# Side-chain changes in a nanobody against a PPOX class F420-dependent oxidoreductase

The target was a PPOX class F420-dependent oxidoreductase, with this sequence: MNESNSARVLKSAKYVSLITFRKSGEPVRSPVWFARFGESPNSYGVITETNSGKVKRVRANSRIEVQVCDAKGGVKTDAPKFSGVARLVTGDQAVAVRKAISKRYGLTYKLFLIYLFFSGLFKKKDGLPETNIIFELEN

The starting binder was a 117-residue nanobody: QLQLVESGGGLVQAGGSLRLSCTASGSYDWIGWFRQGPGKEREFVASILSSNGRTYYVDSVKGRFTISRDNAKNTLYLQMNSLKSEDTAVYYCAAFEVIGAVLDEHWGKGTRVTVSS

In silico complex, binder last:
């Protein structure tokens, strides 16, 4: 069995707390949807919202950590934490990440898009947020 | 956590009316009605945005269905008029909280609506 420990744990998880870091080193946690992405079995895609703080933090510091969480970011005691490196993607790769998320989350993702459109958060930047995140876990 | 309880389903003749209710135990950003007909995928029917009360309907129910909310009772309504056999489905109340770039969803157990000819 060649599956990494992180891949095994994340296979059944609906959300992860994506941990990014301020210049001070202070961790900032946000719950995210994630989907397997790319060739590596430890590589995952994450969609972002417009003007995302996590995008700014990743741009400044590519190190990240993840923990399985609930939708509100709550983690269980003893939840394993996995370290990795993130990069920002735009253009065709950002679209591909959104497609992977859409495939994984189905109706829930479509409802999220309708909410964004309905609330006015989705207008005037030609629709979708331009920058998404790919991260690879070290295991 | 957030619980949703639907009521008001039943058997009705084509052309008739029904009113569905959904009582929520907490707050949400967005709430609406969905339905799943026999052998079909669950589909969106109508919704209300909490922040401004704006409504949205799928085209097939516009002019026939009206969504409304009583904030004091934390209760969502769906008034269904001019019912057709294709409206036969289990109707679900669903509420959503938006947290960053994720959607936390809560679903009721559903209430059955059957439209007979």
């Amino acid at each position: 069995m060649n599956e990494s420990n992180s891949a095994r744990v994340l296979k059944s998880a609906k959300y992860v707390s994506l941990i990014t870091f301020r210049k001070s080193g202070e961790p900032v946690r946000s719950p995210v949807w994630f989907a397997r992405f790319g060739e590596s079995p430890n590589s995952y895609g994450v969609i972002t919202e417009t003007n995302s703080g996590k995008v700014k933090r990743v741009r400044a510091n590519s190190r990240i950590e993840v923990q399985v969480c609930d939708a509100k970011g709550g983690v269980k005691t003893d939840a394993p934490k996995f370290s990795g490196v993130a990069r920002l993607v735009t253009g065709d790769q950002a679209v591909a990440v959104r497609k992977a998320i859409s495939k994984r989350y189905g109706l829930t993702y479509k409802l999220f898009l309708i909410y964004l459109f309905f609330s006015g958060l989705f207008k005037k930047k030609d629709g979708l947020p331009e920058t998404n995140i790919i991260f690879e876990l070290e295991n | 956590q957030l619980q949703l309880v639907e009521s008001g389903g039943g058997l009705v003749q084509a052309g008739g009316s029904l009113r569905l209710s959904c009582t929520a135990s907490g707050s949400y950003d967005w709430i609406g009605w969905f339905r799943q007909g026999p052998g079909k995928e669950r589909e969106f029917v109508a919704s209300i945005l909490s922040s401004n009360g704006r409504t949205y309907y799928v085209d097939s129910v516009k002019g026939r269905f009206t969504i409304s909310r009583d904030n004091a009772k934390n209760t969502l309504y769906l008034q269904m008029n001019s019912l057709k056999s294709e409206d036969t489905a289990v109707y679900y109340c669903a509420a959503f909280e938006v947290i960053g770039a994720v959607l936390d969803e809560h679903w009721g157990k559903g209430t059955r609506v059957t439209v007979s000819s």

The site on the target combined a largely nonpolar helical face (Thr108, Leu111, Phe112, Ile114, Tyr115, Phe118, Ser119), strand residues Pro31 and Val32, and loop residues including Tyr15, Trp33, Ile47 through Glu49, Ala71 and Lys72. Numbering runs sequentially along each chain and follows no antibody scheme. All structures and binding effects here are computed estimates that experiments would have to confirm.

1. The starting design served as the first running best, and this round changed its Phe96 to Arg and Leu103 to Ile. Phe96 had rested on target Leu111, while Leu103 had touched target Trp33, Thr108, Leu111 and Phe112 and made a backbone hydrogen bond to Tyr15. In our computational screen, the pair was predicted to weaken binding greatly. No reliable bound arrangement emerged. A charge beside a nonpolar surface or a differently branched side chain could each have been responsible.

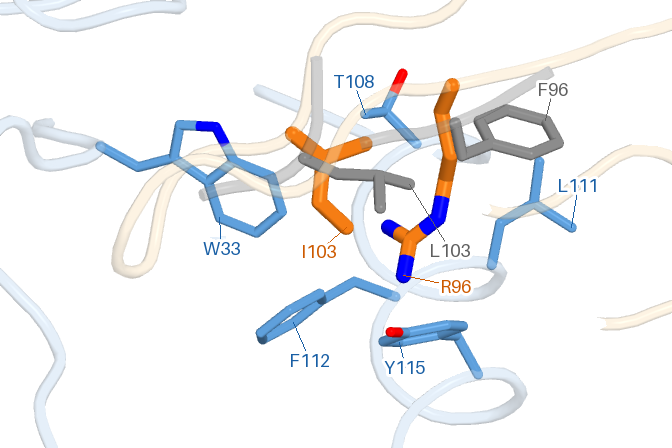
Phe96 to Arg and Leu103 to Ile, with old side chains in gray, new ones in orange, and target Trp33, Leu111 and Phe112 among the residues in blue. These views use one predicted model apiece and draw its polar contacts as dashes; the text counts only contacts that most of the models share.

2. Binder Arg54, which had no steady contact with the target, was changed to Ser. Bearing this substitution, the binder was predicted to bind with about the same strength. Serine made no lasting contact either, which probably explains the indifference. The change was not kept.

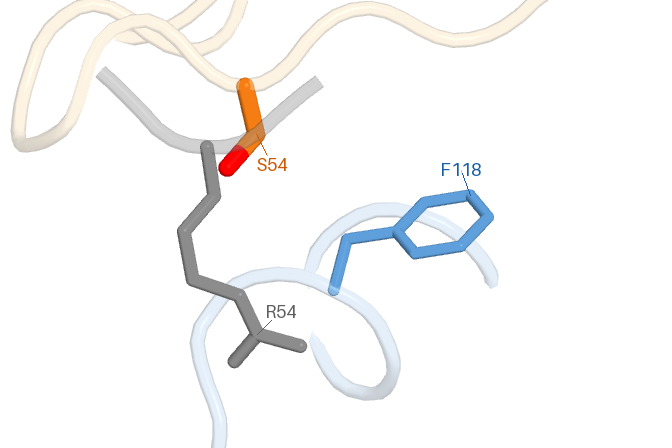
Arg54 to Ser, shown with target Phe118.

3. This round changed Ala101 to Ser and Asp104 to Lys. Ala101 had touched target Thr48, and Asp104 had touched target Ala71 and formed a salt bridge with Lys72. Given both changes, the binder was expected to bind worse. Ser101 made a backbone hydrogen bond to target Glu49, while Lys104 stayed against Ala71 without the salt bridge. A positive charge near target Lys72 may have been unfavorable, although the serine could also have contributed.

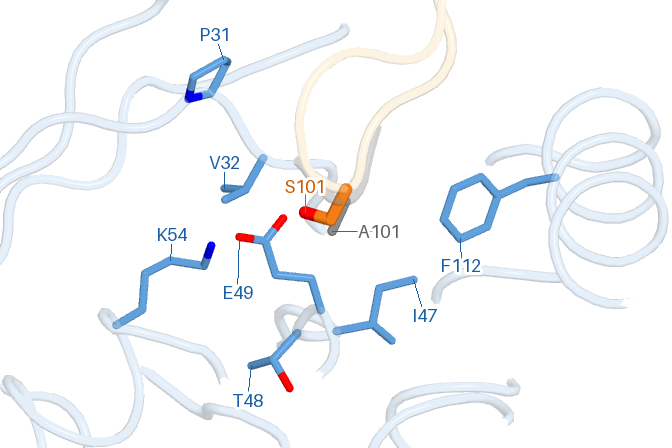
Ala101 to Ser, shown with target Ile47, Thr48, Glu49 and Phe112.

4. Leu103 to Ser replaced the side chain that lay against target Trp33, Thr108, Leu111 and Phe112. The screen predicted weaker binding. Serine kept the backbone hydrogen bond to target Tyr15 and the Trp33 contact but no longer reached the helix. Binder Ala101 also left target Thr48, and binder Asp104 lost its salt bridge. A small polar residue probably could not fill the space that leucine had occupied.

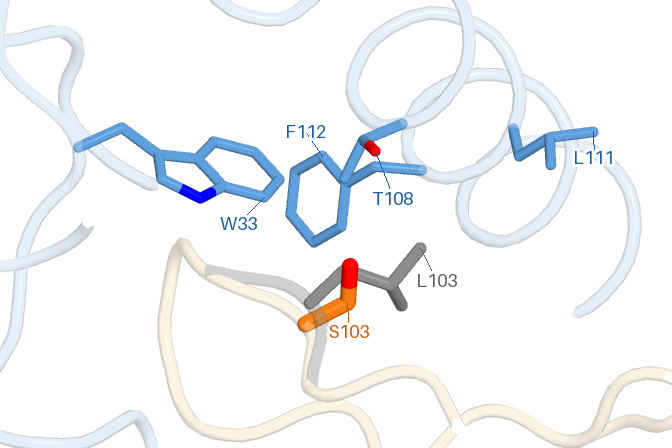
Leu103 to Ser, shown with target Trp33, Thr108, Leu111 and Phe112.

5. Trp30 to Tyr altered a binder residue spanning target Leu111, Ile114, Tyr115 and Phe118. With this substitution, the binder's modelled affinity was about the same. Tyrosine reached only Leu111 and Ile114, yet the smaller ring apparently sufficed in this version of the binder. The running best kept Trp30.

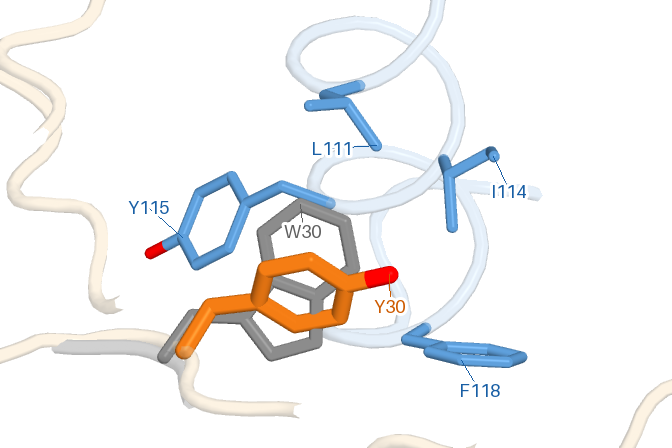
Trp30 to Tyr, shown with target Leu111, Ile114, Tyr115 and Phe118.

6. Val102 to Ile lengthened a side chain that touched target Tyr15, Val32 and Trp33. Given this change, the binder was expected to bind better, and it became the running best. Isoleucine kept those contacts and added target Pro31 and Ala71, although binder Leu103 lost its backbone hydrogen bond to Tyr15. The extra carbon probably filled a nonpolar hollow more completely.

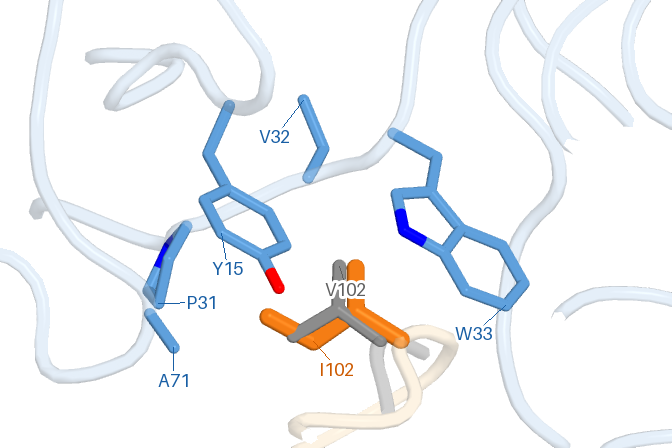
Val102 to Ile, shown with target Tyr15, Pro31, Val32, Trp33 and Ala71.

7. Binder Glu97, a salt-bridge partner of target Lys72, was changed to Pro. In the screen, this was predicted to weaken binding sharply. Proline made no steady contact, binder Leu49 left target Phe118, and binder Ala101 left target Ile47 and Thr48, though binder Asp104 gained a hydrogen bond to target Tyr15. Besides removing a charge, proline restricts the backbone and may have distorted the binding loop.

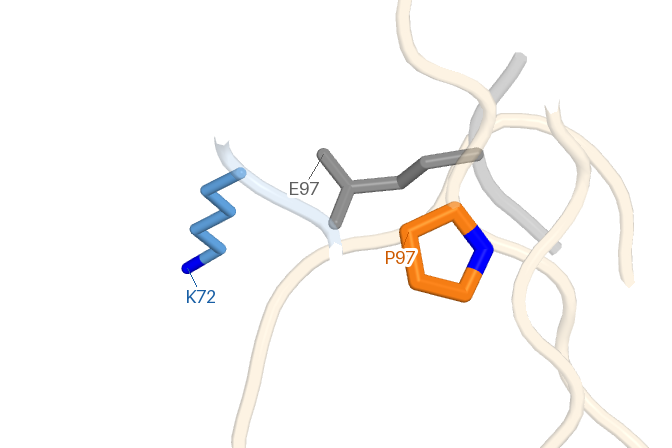
Glu97 to Pro, shown with target Lys72.

8. Ala101 to Gly removed the methyl group of a residue that now sat against target Ile47, Thr48 and Glu49. Bearing glycine, the binder was predicted to bind less strongly. The new residue merely grazed target Trp33 and Phe112. Lost packing and a more flexible loop were both plausible causes.

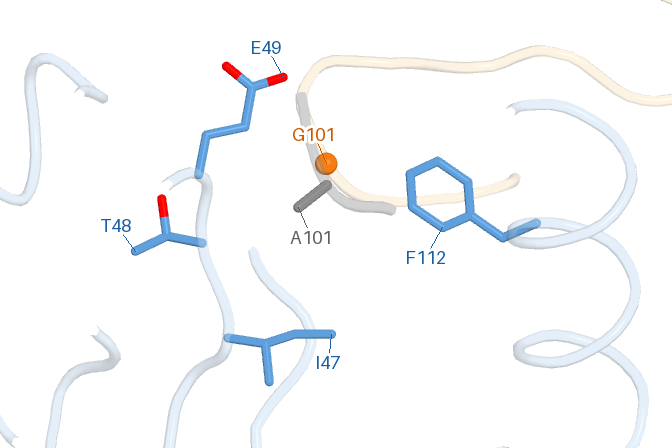
Ala101 to Gly, shown with target Ile47, Thr48, Glu49 and Phe112.

9. This round changed Leu49 to Val and Ile99 to Trp. Leu49 had touched target Tyr115 and Phe118, and Ile99 had touched target Ala71 and Lys72. Given the pair, the binder was expected to bind better, and both changes joined Ile102 in the running best. Val49 met target Phe118 and Ser119, while Trp99 kept its predecessor's partners. Binder Phe44 reached target Phe118, binder Tyr56 hydrogen-bonded to that residue's backbone, and binder Val98 reached target Phe112, while binder Leu103 left target Thr108. The binder may have settled more closely against the helix, but neither change could be credited alone.

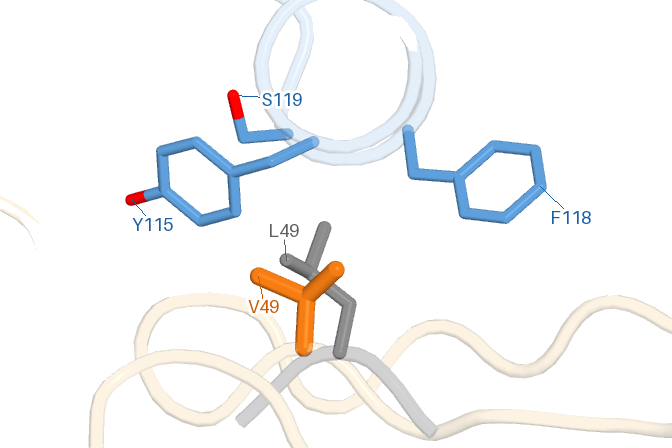
Leu49 to Val, shown with target Tyr115, Phe118 and Ser119.

10. Trp99 to Ile was combined with Ala101 to Tyr. Trp99 had lain against target Ala71 and Lys72, and Ala101 against target Thr48. The screen predicted much weaker binding. Ile99 retained only Ala71, whereas Tyr101 touched target Ile47, Thr48, Glu49 and Phe112. The wider contacts did not explain the result. The bulky ring may have strained the fit, or the loss of tryptophan may have mattered.

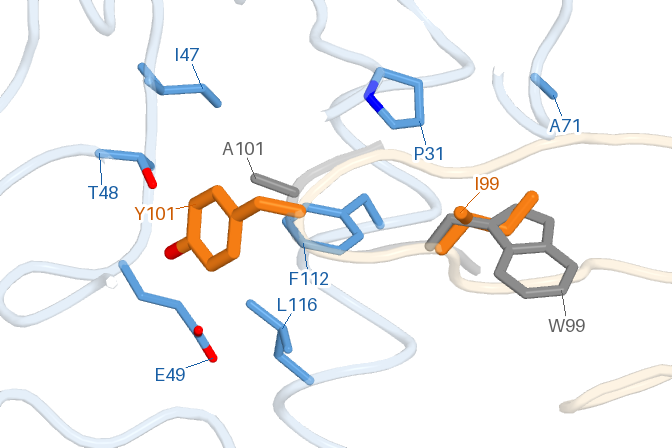
Ala101 to Tyr and Trp99 to Ile, shown with target Ile47, Thr48, Glu49, Ala71 and Phe112.

11. Ile102 to Tyr replaced the residue nestled among target Tyr15, Pro31, Val32, Trp33 and Ala71. Carrying this substitution, the binder was predicted to bind far less strongly. It could not be placed on the target with confidence. The hollow that accepted valine and isoleucine was probably too tight for a rigid aromatic ring.

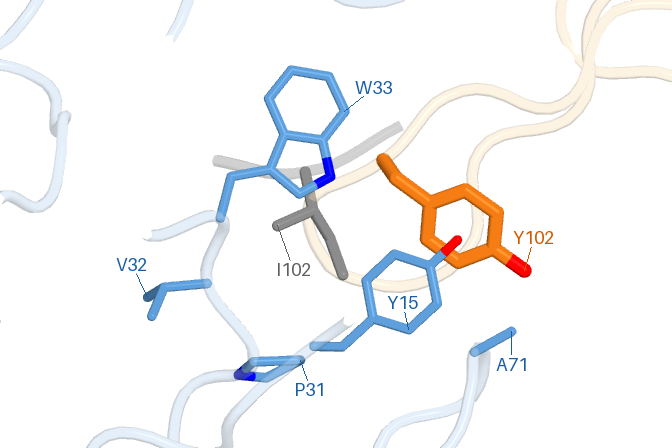
Ile102 to Tyr, shown with target Tyr15, Pro31, Val32, Trp33 and Ala71.

12. This round changed Ser47 to Thr and Leu103 to Val. Ser47 had only brushed target Phe118, while Leu103 had pressed against target Trp33, Leu111 and Phe112. Given both, the binder was expected to bind far worse. No dependable model of the complex resulted. Leucine's larger role at the interface made its replacement the likelier cause, but this round could not separate the two.

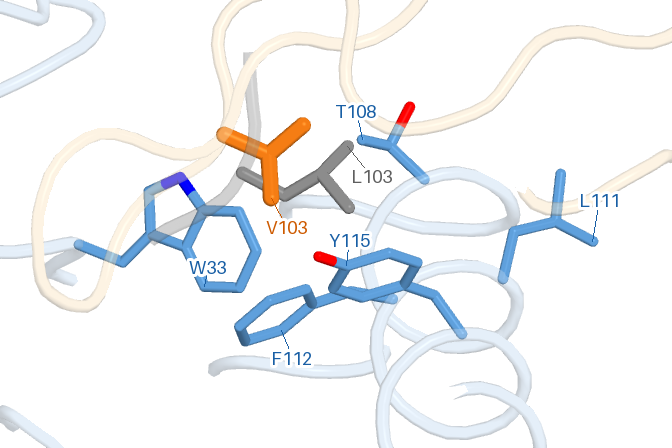
Leu103 to Val, shown with target Trp33, Leu111 and Phe112.

13. Binder Tyr56, which lay against target Phe118 and hydrogen-bonded to its backbone, was changed to Gly. In the screen, this was predicted to weaken binding greatly. Glycine hardly reached Phe118, binder Trp30 lost that same partner, and binder Val98 left target Phe112. A new hydrogen bond from binder Asn52 to the backbone of target Ser119 did not compensate. The tyrosine probably helped anchor this end of the helix.

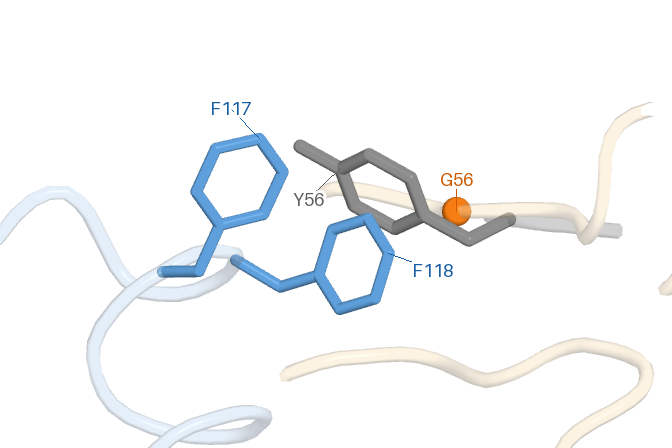
Tyr56 to Gly, shown with target Phe117 and Phe118.

14. Tyr56 to Phe was paired with Phe96 to His. Tyr56 had held target Phe118 through packing and a hydrogen bond, and Phe96 had touched target Leu111. Bearing these substitutions, the binder was predicted to bind far less strongly. Its position on the target was uncertain. The missing hydroxyl, the more polar ring beside Leu111, or both may have been responsible.

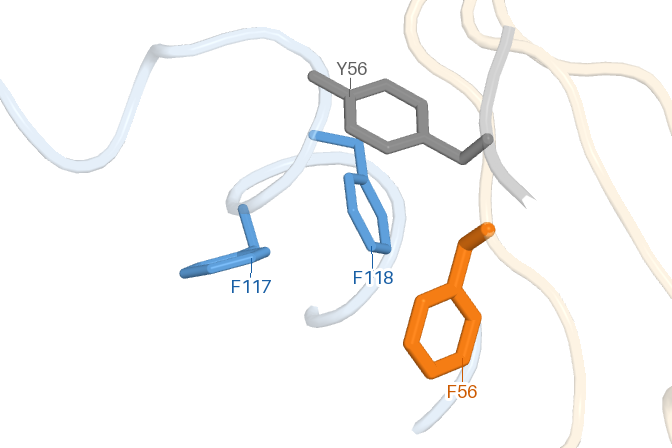
Tyr56 to Phe, shown with target Phe117 and Phe118.

15. Trp30 to Tyr was made on the current running best, where tryptophan still spanned target Leu111, Ile114, Tyr115 and Phe118. Given this change, the binder was expected to bind worse. Tyrosine kept only Leu111 and Tyr115. Some contacts formed elsewhere, but target Phe118 lost its packing with binder Phe44 and its hydrogen bond from binder Tyr56. The arrangement reached in round 9 may have depended on the larger ring, which would explain why the same change was neutral in round 5.

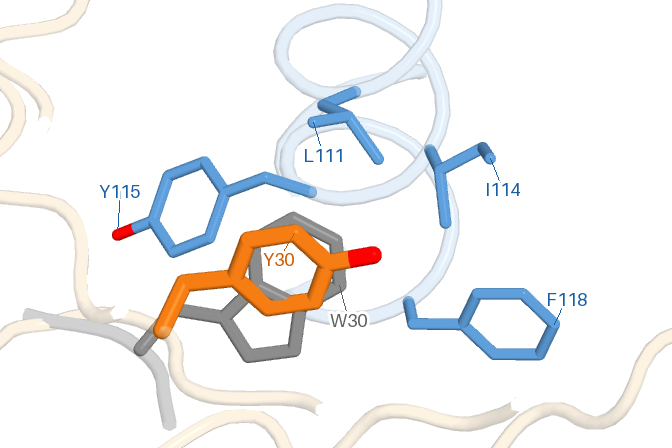
Trp30 to Tyr, shown with target Leu111, Ile114, Tyr115 and Phe118.

16. Leu103 to Val was made alone, at the position touching target Trp33, Leu111 and Phe112. The screen predicted much weaker binding. No trustworthy bound structure emerged, so this change was enough to produce a loss like that in round 12. Valine is shorter than leucine and branches next to the backbone, so it probably fitted this recess poorly. The isoleucine of round 1 shares that branching.

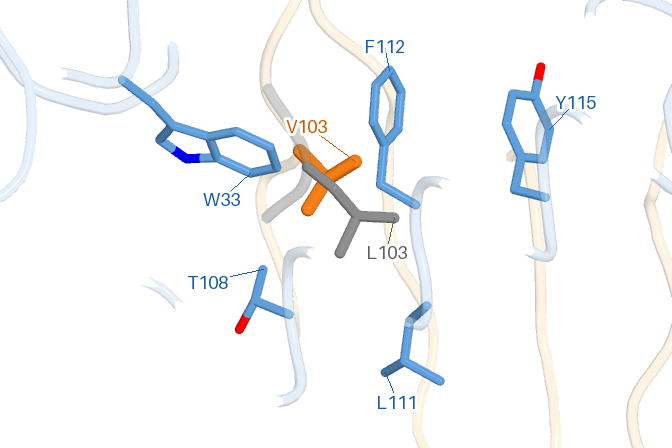
Leu103 to Val, shown with target Trp33, Thr108, Leu111, Phe112 and Tyr115.

17. This round changed Trp99 to Ile and Ile102 to Met. Trp99 had touched target Ala71 and Lys72, and Ile102 had touched target Tyr15, Pro31, Val32, Trp33 and Ala71. With both substitutions, the binder was predicted to bind less strongly. Each new residue kept the same partners, while binder Val98 left target Phe112 and binder Leu103 regained target Thr108. The contacts gave no clear explanation, and neither change was isolated.

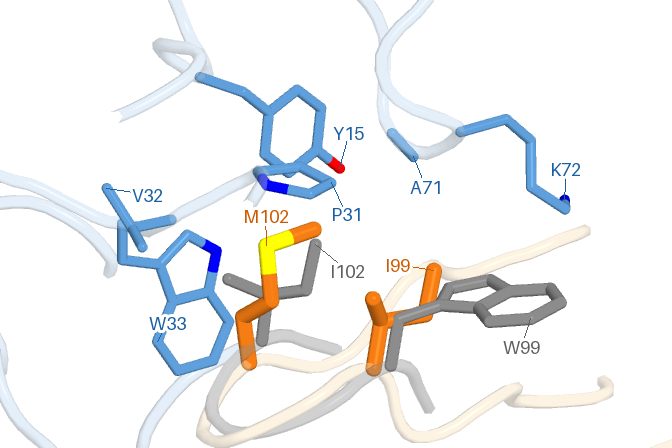
Ile102 to Met and Trp99 to Ile, shown with target Tyr15, Val32, Trp33, Ala71 and Lys72.

18. Asp104 to Val replaced a residue that by now formed a salt bridge with target Lys14, hydrogen-bonded to Tyr15 and touched Ala71. Given valine, the binder was expected to bind better, and it became the running best. Valine only skimmed target Tyr15 and Ala71, so the contacts did not explain the gain. Possibly the aspartate's polar bonds had not repaid the cost of stripping water from its charge.

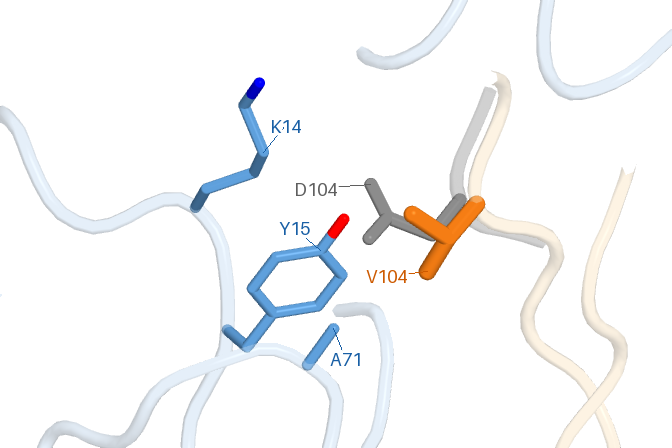
Asp104 to Val, shown with target Lys14, Tyr15 and Ala71.

The best design overall carried Leu49 to Val, Ile99 to Trp, Val102 to Ile and Asp104 to Val. It was predicted to bind far better than the start, with a confidently modelled interface.

Its sequence was: QLQLVESGGGLVQAGGSLRLSCTASGSYDWIGWFRQGPGKEREFVASIVSSNGRTYYVDSVKGRFTISRDNAKNTLYLQMNSLKSEDTAVYYCAAFEVWGAILVEHWGKGTRVTVSS

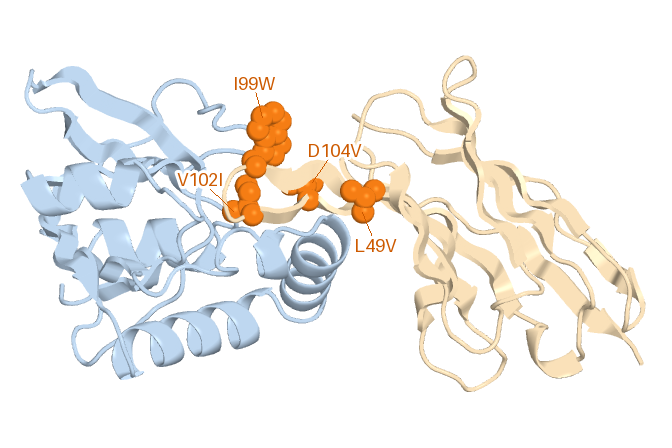
The final complex, with the target in pale blue, the binder in pale orange and the side chains that differ from the start as orange spheres.

The predictions favor a binder that covers the target's helical face with aromatic and nonpolar side chains. Binder Trp30 spans that face, Phe34 and Phe96 meet target Leu111, and binder Tyr56 offers a ring and a hydrogen bond to target Phe118. Binder Val49 and Trp99 are favored as a pair. In the binder's long loop, size and shape matter: alanine at 101, isoleucine at 102 beside target Val32 and Trp33, and leucine at 103 between target Trp33 and the helix. Valine is preferred to aspartate at 104.

The predictions disfavor proline at binder position 97, glycine at 56 or 101, tyrosine at 102, and serine or valine at 103. Polar residues at 96, tyrosine at 101 and lysine at 104 are also suspect, although each was tested only alongside another change.